The binder covers a face of the ribonuclease P protein component from Rhodobacterales where β-strands present hydrophobic side chains, bordered by loops and helices rich in lysine and arginine.

Target sequence: MENLSSEGRNSKHALETLSKRVDFIAASKAEKFIGKSIIVQARPNSLETIRVGYTASKKVGNAVMRNRAKRRMRAAAAETVAQYGTSSTDYVLIGRAESTCNTKFKDLKFELIHAFKKLSVRQK

Starting binder, a helical minibinder of 92 residues: SELEEIERAYEKLSELFDKYPGSLWAVAYYLSKAQDDETVKRLMKEKGLTADEVAEELDEKYYKEMSPEDQEVYDAFEEYFELLDEYDRKHQ

The two are predicted to dock like this:
């Protein structure tokens, strides 16, 4: 059976959830994007892949809303990161539980695309 | 005004990110641990708590584990998002 890996599918397999403190803390010179709905940080990694971690602010909302926000950010990243993300880069996305949960999906994607574009310029 | 307060919170958060560039990664890590689905479900069962009560206990535990600079960044981050949420609720 043929491997259907393409640039997009390979990038989706490279999307991993960052969970170790070491991965989160090593980014002392990370670039950042502070958005209305999402804060995004980026750092170089030593891999040939993109890894993405997802979490949400605790202060507003409840556990159900925070989990929905994370799912929405994961879906938005899955549609955008292969084209707009920078290879060999780890990203952490932090959402607002209420806003990320309720905003139109296209607007969430637009904000994330904007973040990826700004972060790639700054990383040069 | 409400917008001026939001702008000040944004500026404070941006300054803190520049001053402590590793702290947002640390804050994201702690938020992720406090929201780990398997851990939350286990503690709900073990302690007879709701998901929100467990999340609050874990948040408090991990906040105490943060360095003072991580706590400062965490507080500024949460204030910024809280102000945005309040604004959106009033103007939706």
């Amino acid at each position: 059976m043929e491997n259907l890996s393409s640039e997009g599918r390979n990038s989706k397999h490279a999307l991993e959830t960052l969970s170790k403190r070491v991965d989160f803390i090593a980014a002392s010179k990370a670039e950042k994007f502070i958005g209305k709905s999402i804060i995004v940080q980026a750092r170089p990694n030593s891999l040939e892949t993109i890894r993405v971690g997802y979490t949400a602010s605790k202060k507003v909302g409840n556990a159900v809303m925070r989990n929905r926000a994370k799912r929405r950010m994961r879906a938005a990243a899955a549609e955008t990161v292969a084209q707009y993300g920078t290879s060999s880069t780890d990203y952490v996305l932090i959402g607002r539980a209420e806003s990320t949960c309720n905003t139109k999906f296209k607007d969430l994607k637009f904000e994330l695309i904007h973040a990826f574009k700004k972060l790639s310029v700054r990383q040069k | 005004s409400e917008l001026e307060e939001i702008e000040r919170a944004y500026e404070k958060l941006s300054e803190l990110f520049d001053k402590y560039p590793g702290s947002l990664w640390a804050v994201a890590y702690y938020l992720s641990k406090a929201q780990d689905d398997e851990t939350v479900k286990r503690l709900m069962k073990e302690k007879g708590l709701t998901a929100d009560e467990v999340a609050e206990e874990l948040d408090e535990k991990y906040y105490k584990e943060m360095s003072p600079e991580d706590q400062e960044v965490y507080d500024a981050f949460e204030e910024y998002f809280e102000l945005l949420d309040e604004y959106d609720r009033k103007h939706q």

All structures and effects on binding are computational judgements, not measurements. At the outset, the binder's second helix lies across the strands, its first helix meets target Lys32 and Ile34, and its fourth and fifth flank the target's Lys58 loop.

The first round changes binder alanine 28 and aspartate 59 to phenylalanine, and binding is expected to diminish. Ala28 sits against target Phe24 and Ile94, and Asp59 against target Lys58. A ring may crowd position 28, but the variant cannot be placed reliably, and neither mutation is isolated. The starting design remains the current lead.

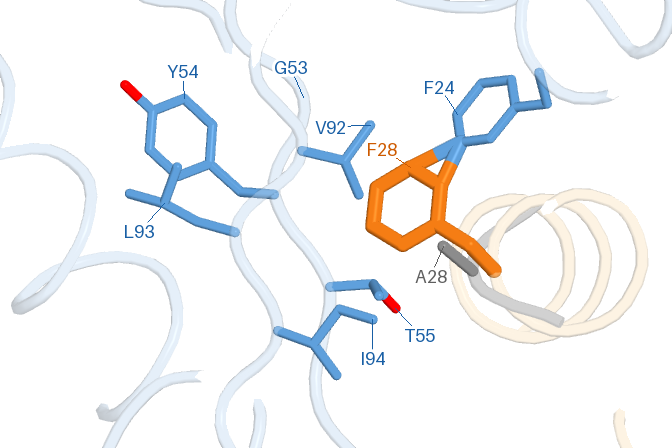
Binder alanine 28 (gray) to phenylalanine (orange), with target residues including Phe24, Val92 and Ile94 in blue. Here and below, any dashes link polar atoms that lie close in one sampled model; some don't hold up in repeat predictions, and the text doesn't count them.

Once aspartate 85 to phenylalanine is introduced, the binder is predicted to be weaker. Asp85, on the fifth helix, touches target Val60 and forms a salt bridge with target Arg96. An aromatic ring may suit this charged edge poorly, although no dependable structure confirms it.

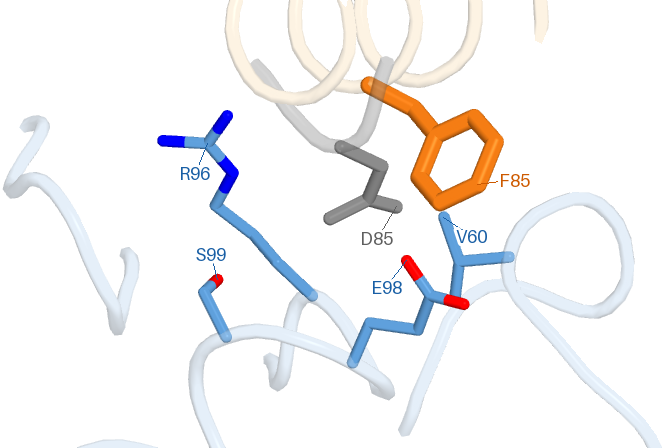
Aspartate 85 to phenylalanine, beside target Val60, Arg96 and Glu98.

The third round mutates tryptophan 25 to phenylalanine; predicted affinity increases greatly. On the second helix, the smaller ring gives up target Phe24, Ala27 and Ala30 and the hydrogen bonds to Gln41, but keeps its strand contacts and adds Tyr91. Binder Leu24 gains a backbone hydrogen bond to target Gln41, and binder Leu31 reaches target Ile94, suggesting that the helix settles better onto the sheet. This variant becomes the current lead.

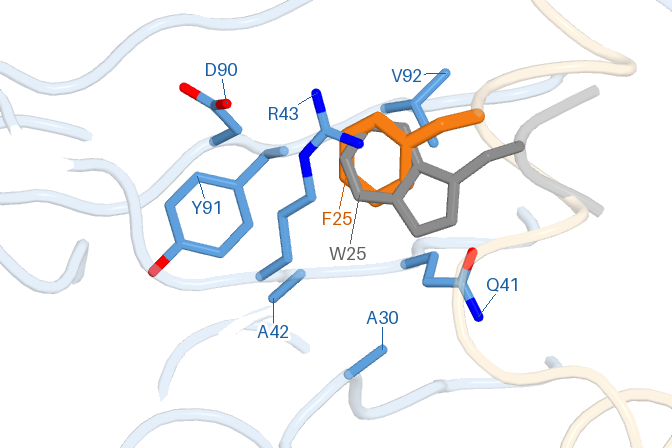
Tryptophan 25 to phenylalanine, among target Gln41, Arg43, Tyr91 and Val92.

Swapping phenylalanine 25 back to tryptophan, with arginine 89 to lysine, leaves a far weaker binder in the prediction. The lead's Arg89 pairs with target Glu98, but the variant's contacts cannot be trusted. The preceding round implicates the reversion, while the lysine's share is unknown.

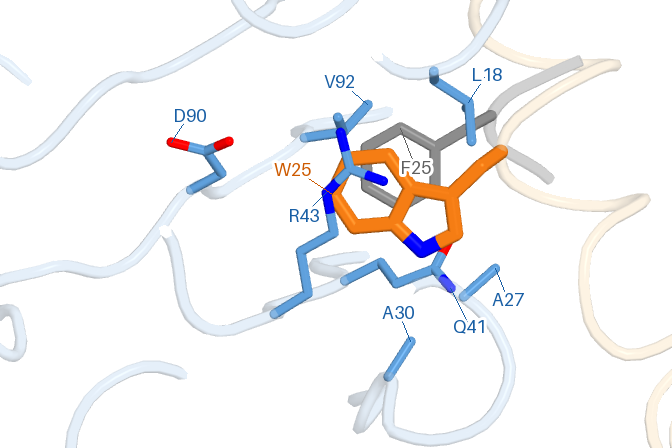
Phenylalanine 25 to tryptophan, near target Ala27, Gln41, Arg43 and Val92.

With alanine 55 to methionine introduced, computed affinity falls sharply. Ala55, on the fourth helix, only grazes target Lys58 and Arg66. The variant has no well-defined placement, so contacts do not explain the loss.

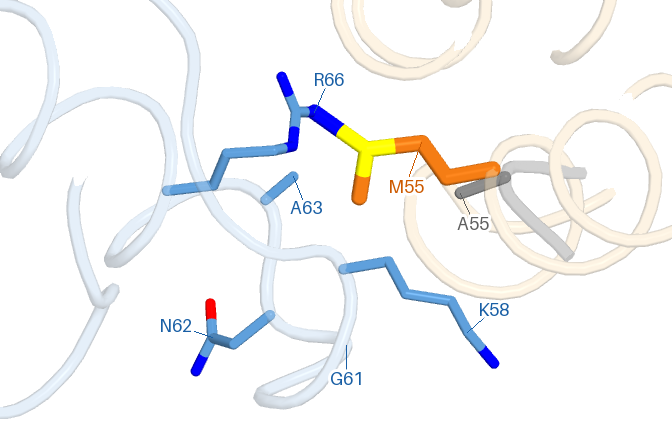
Alanine 55 to methionine, near target Lys58, Ala63 and Arg66.

Given leucine 24 to tyrosine and glutamate 56 to arginine, the expectation is diminished binding. The tyrosine hydrogen-bonds to the backbone of target Ile39 and Val92, but the bond to target Gln41 disappears, and binder Phe25 loses target Asp90 and Tyr91. Arg56 finds no lasting partner and brings positive charge to where the glutamate skims target Lys58. Either mutation could be responsible, and neither is kept.

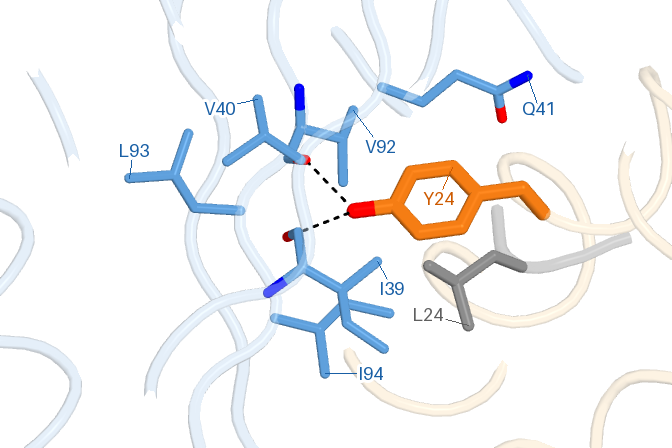
Leucine 24 to tyrosine, against target Ile39, Gln41, Val92 and Ile94.

Once aspartate 59 to tryptophan and aspartate 85 to methionine are introduced, the modelled binder becomes tighter. Position 59 still leans on target Lys58, which now forms a salt bridge with binder Glu56. Met85 keeps target Val60 and sheds both the salt bridge to Arg96 and an unfavorable approach to Glu98. Relief of that repulsion may help, though the credit cannot be divided. Both mutations enter the current lead.

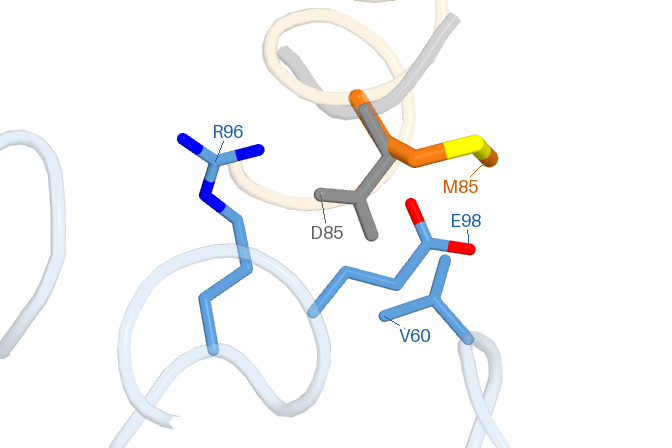
Aspartate 85 to methionine, beside target Val60, Arg96 and Glu98.

The eighth round takes phenylalanine 17 to isoleucine and methionine 85 to serine; predicted affinity increases. On the first helix, Ile17 retains target Lys32 but lets go of Ile34 and Ile39. Ser85 hydrogen-bonds to target Arg96, plausibly recovering a polar link without placing negative charge near Glu98. The pair is carried forward, although binder Leu24 loses its bond to target Gln41.

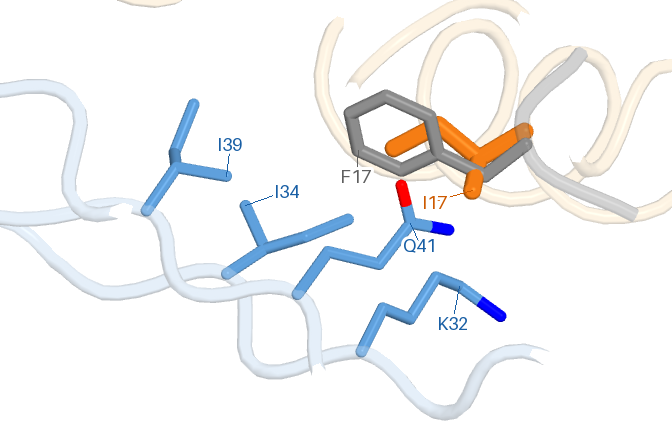
Phenylalanine 17 to isoleucine, near target Lys32, Ile34 and Ile39.

Swapping tyrosine 29 to methionine leaves a binder predicted to be about equally good. The tyrosine merely brushes target Ser19 and the methionine makes no persistent contact, so this position appears to contribute little. The current lead stands.

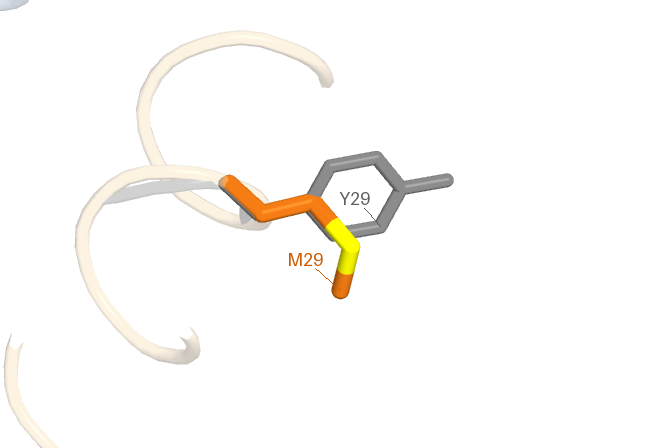
Tyrosine 29 to methionine, with the old binder overlaid on the new pose and no target residue close enough to draw.

With serine 32 to aspartate and aspartate 52 to threonine introduced, computed affinity holds roughly steady. Position 32 goes from glancing contacts to resting on target Leu15, whereas Thr52 forfeits a salt bridge with target Arg66 and a hydrogen bond to the backbone of Ala63. The effects may cancel, or both may be small. Neither mutation is retained.

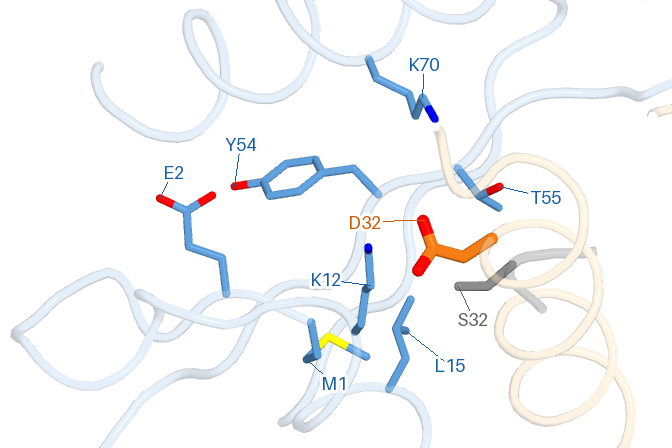
Serine 32 to aspartate, near target Leu15, Thr55 and Lys70.

Given alanine 55 to methionine and phenylalanine 77 to valine, binding is expected to improve. Met55 lies along target Lys58 and Arg66, whose long side chains offer nonpolar surface. Val77 keeps target Ile39 but releases Ser57 and Ile94, while binder Leu31 reaches target Ser57 and binder Gln35 bonds to target Thr55. Since the same methionine fares badly alone in the fifth round, its effect seems to depend on the valine or on the intervening mutations. Both join the current lead.

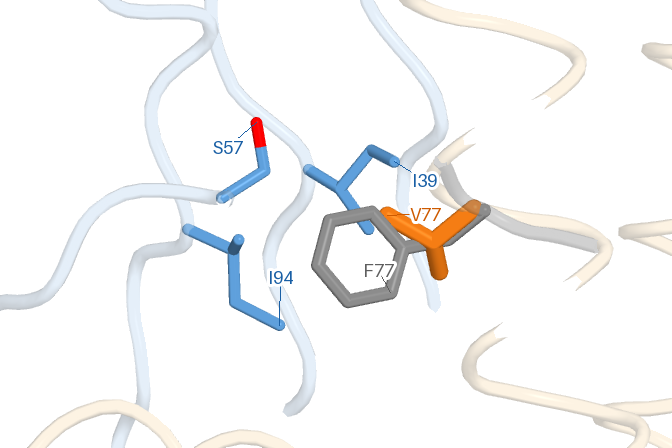
Phenylalanine 77 to valine, beside target Ile39, Ser57 and Ile94.

Once glutamate 78 to asparagine and tyrosine 80 to phenylalanine are introduced, the binder is predicted to be much weaker. Glu78 hydrogen-bonds to the backbone of target Lys58 and Lys59, whereas the shorter asparagine only touches Lys59. Phe80 still meets target Ile34 but lacks the hydroxyl for bonding to the backbone of Gly35. These lost bonds probably help anchor the fifth helix, though their separate costs are unresolved.

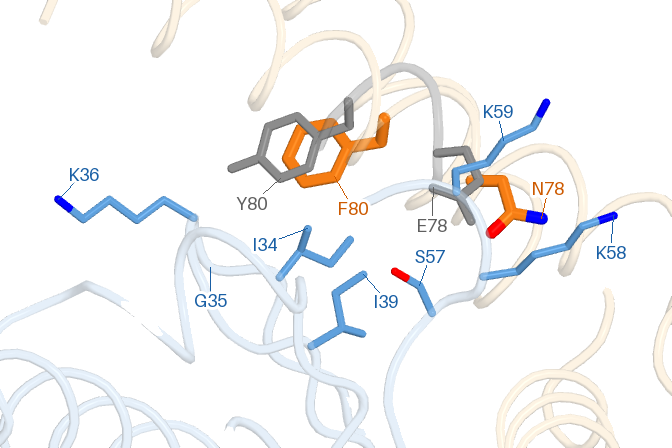
Glutamate 78 to asparagine and tyrosine 80 to phenylalanine, with target Ile34, Gly35, Lys58 and Lys59.

The thirteenth round changes tyrosine 80 to leucine; predicted affinity decreases steeply. Leucine holds neither target Ile34 nor Gly35, and the binder shifts, losing hydrogen bonds to target Lys32 and Thr55. This single mutation suggests that the tyrosine helps set the orientation of the whole binder.

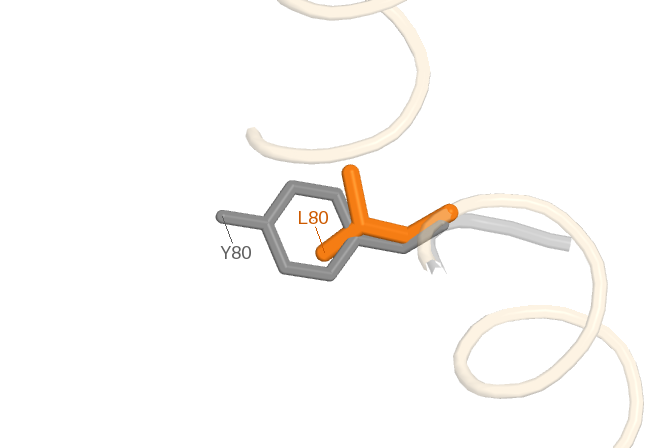
Tyrosine 80 to leucine, with the old binder overlaid on the new pose and no target residue within drawing range.

Swapping proline 21 to aspartate and glutamate 78 to threonine leaves a weaker modelled binder. The loop proline's contact with target Ser28 becomes marginal, and Thr78 has no stable hold on the target's Lys58 loop. Like asparagine, threonine may be too short to replace the glutamate, although both are tested alongside another mutation.

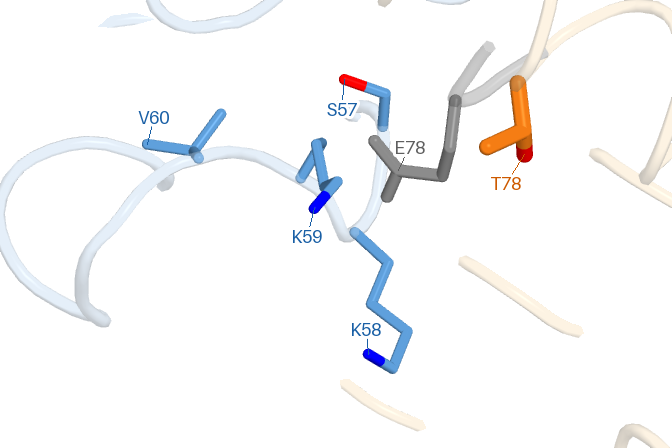
Glutamate 78 to threonine, beside target Ser57, Lys58 and Lys59.

With aspartate 18 and phenylalanine 81 both changed to tryptophan, computed affinity drops markedly. Trp18 abandons a salt bridge with target Lys32 and gains nothing steady. Trp81 keeps the phenylalanine's partners and adds target Ile38, yet binder Tyr80 loses its bond to target Gly35. The missing charge pair, crowding by the larger ring, or both could account for the decline.

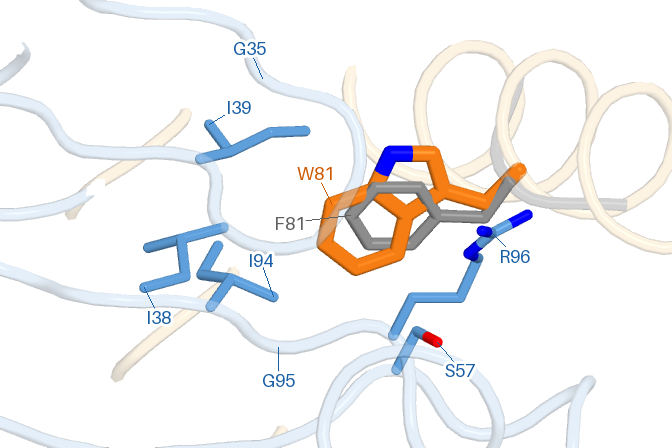
Phenylalanine 81 to tryptophan, among target Ile38, Ile39, Ile94 and Arg96.

Given leucine 24 to phenylalanine and phenylalanine 25 to methionine, binding is expected to be essentially unaltered. Phe24 adds target Ile39 and Val92, while Met25 keeps target Arg43 and Val92 and trades its other strand contacts for Leu18. Greater coverage at one position may offset less at the next, and the current lead is unchanged.

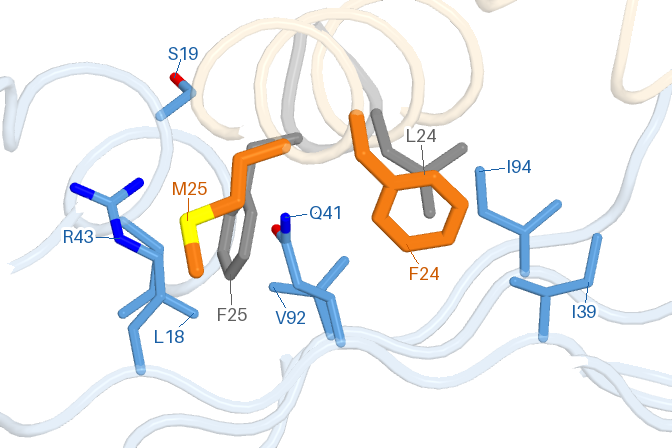
Leucine 24 to phenylalanine and phenylalanine 25 to methionine, with target Leu18, Ile39, Arg43 and Val92.

The best design overall is that of the eleventh round, predicted to bind far better than the start through a confidently modelled interface. It differs from the start by Ile17, Phe25, Met55, Trp59, Val77 and Ser85.

Final binder sequence: SELEEIERAYEKLSELIDKYPGSLFAVAYYLSKAQDDETVKRLMKEKGLTADEVMEELWEKYYKEMSPEDQEVYDAVEEYFELLSEYDRKHQ

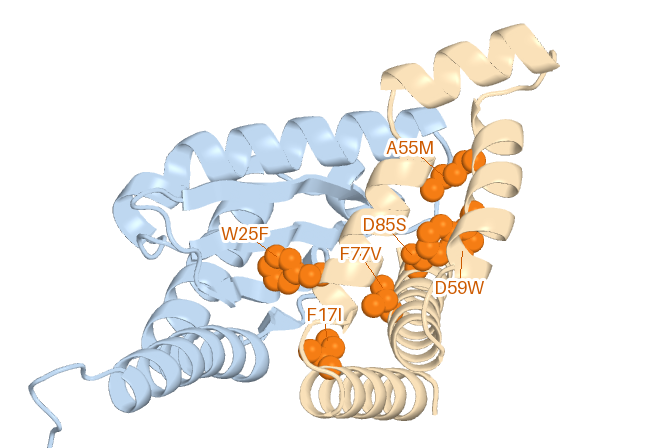
The whole final complex, with the target pale blue, the binder pale orange and side chains that differ from the start as orange spheres.

The predictions favor a binder that covers the target's strands with moderately sized hydrophobic side chains. The clearest case is phenylalanine rather than tryptophan at binder position 25, accompanied by Leu24, a small Ala28 and Phe81. Around this core they favor hydrogen bonds to the target's loop backbones, from binder Tyr80 to target Gly35 and, less directly established, from binder Glu78 to target Lys58 and Lys59. At the charged rim, the preferred design keeps Asp18 opposite target Lys32, offers a small, neutral Ser85 to target Arg96, and lays Met55 and Trp59 against target Lys58 with Val77 on the adjoining helix, though these preferences rest on paired mutations.

The predictions disfavor replacing binder Tyr80, placing phenylalanine at 85, or assuming that Met55 works without its accompanying mutations. Variants that shorten Glu78 or enlarge positions 28 or 81 also fare worse, each with a second mutation present. On this surface, additional contacts from a larger side chain seem to count for little when its neighbors lose their hold.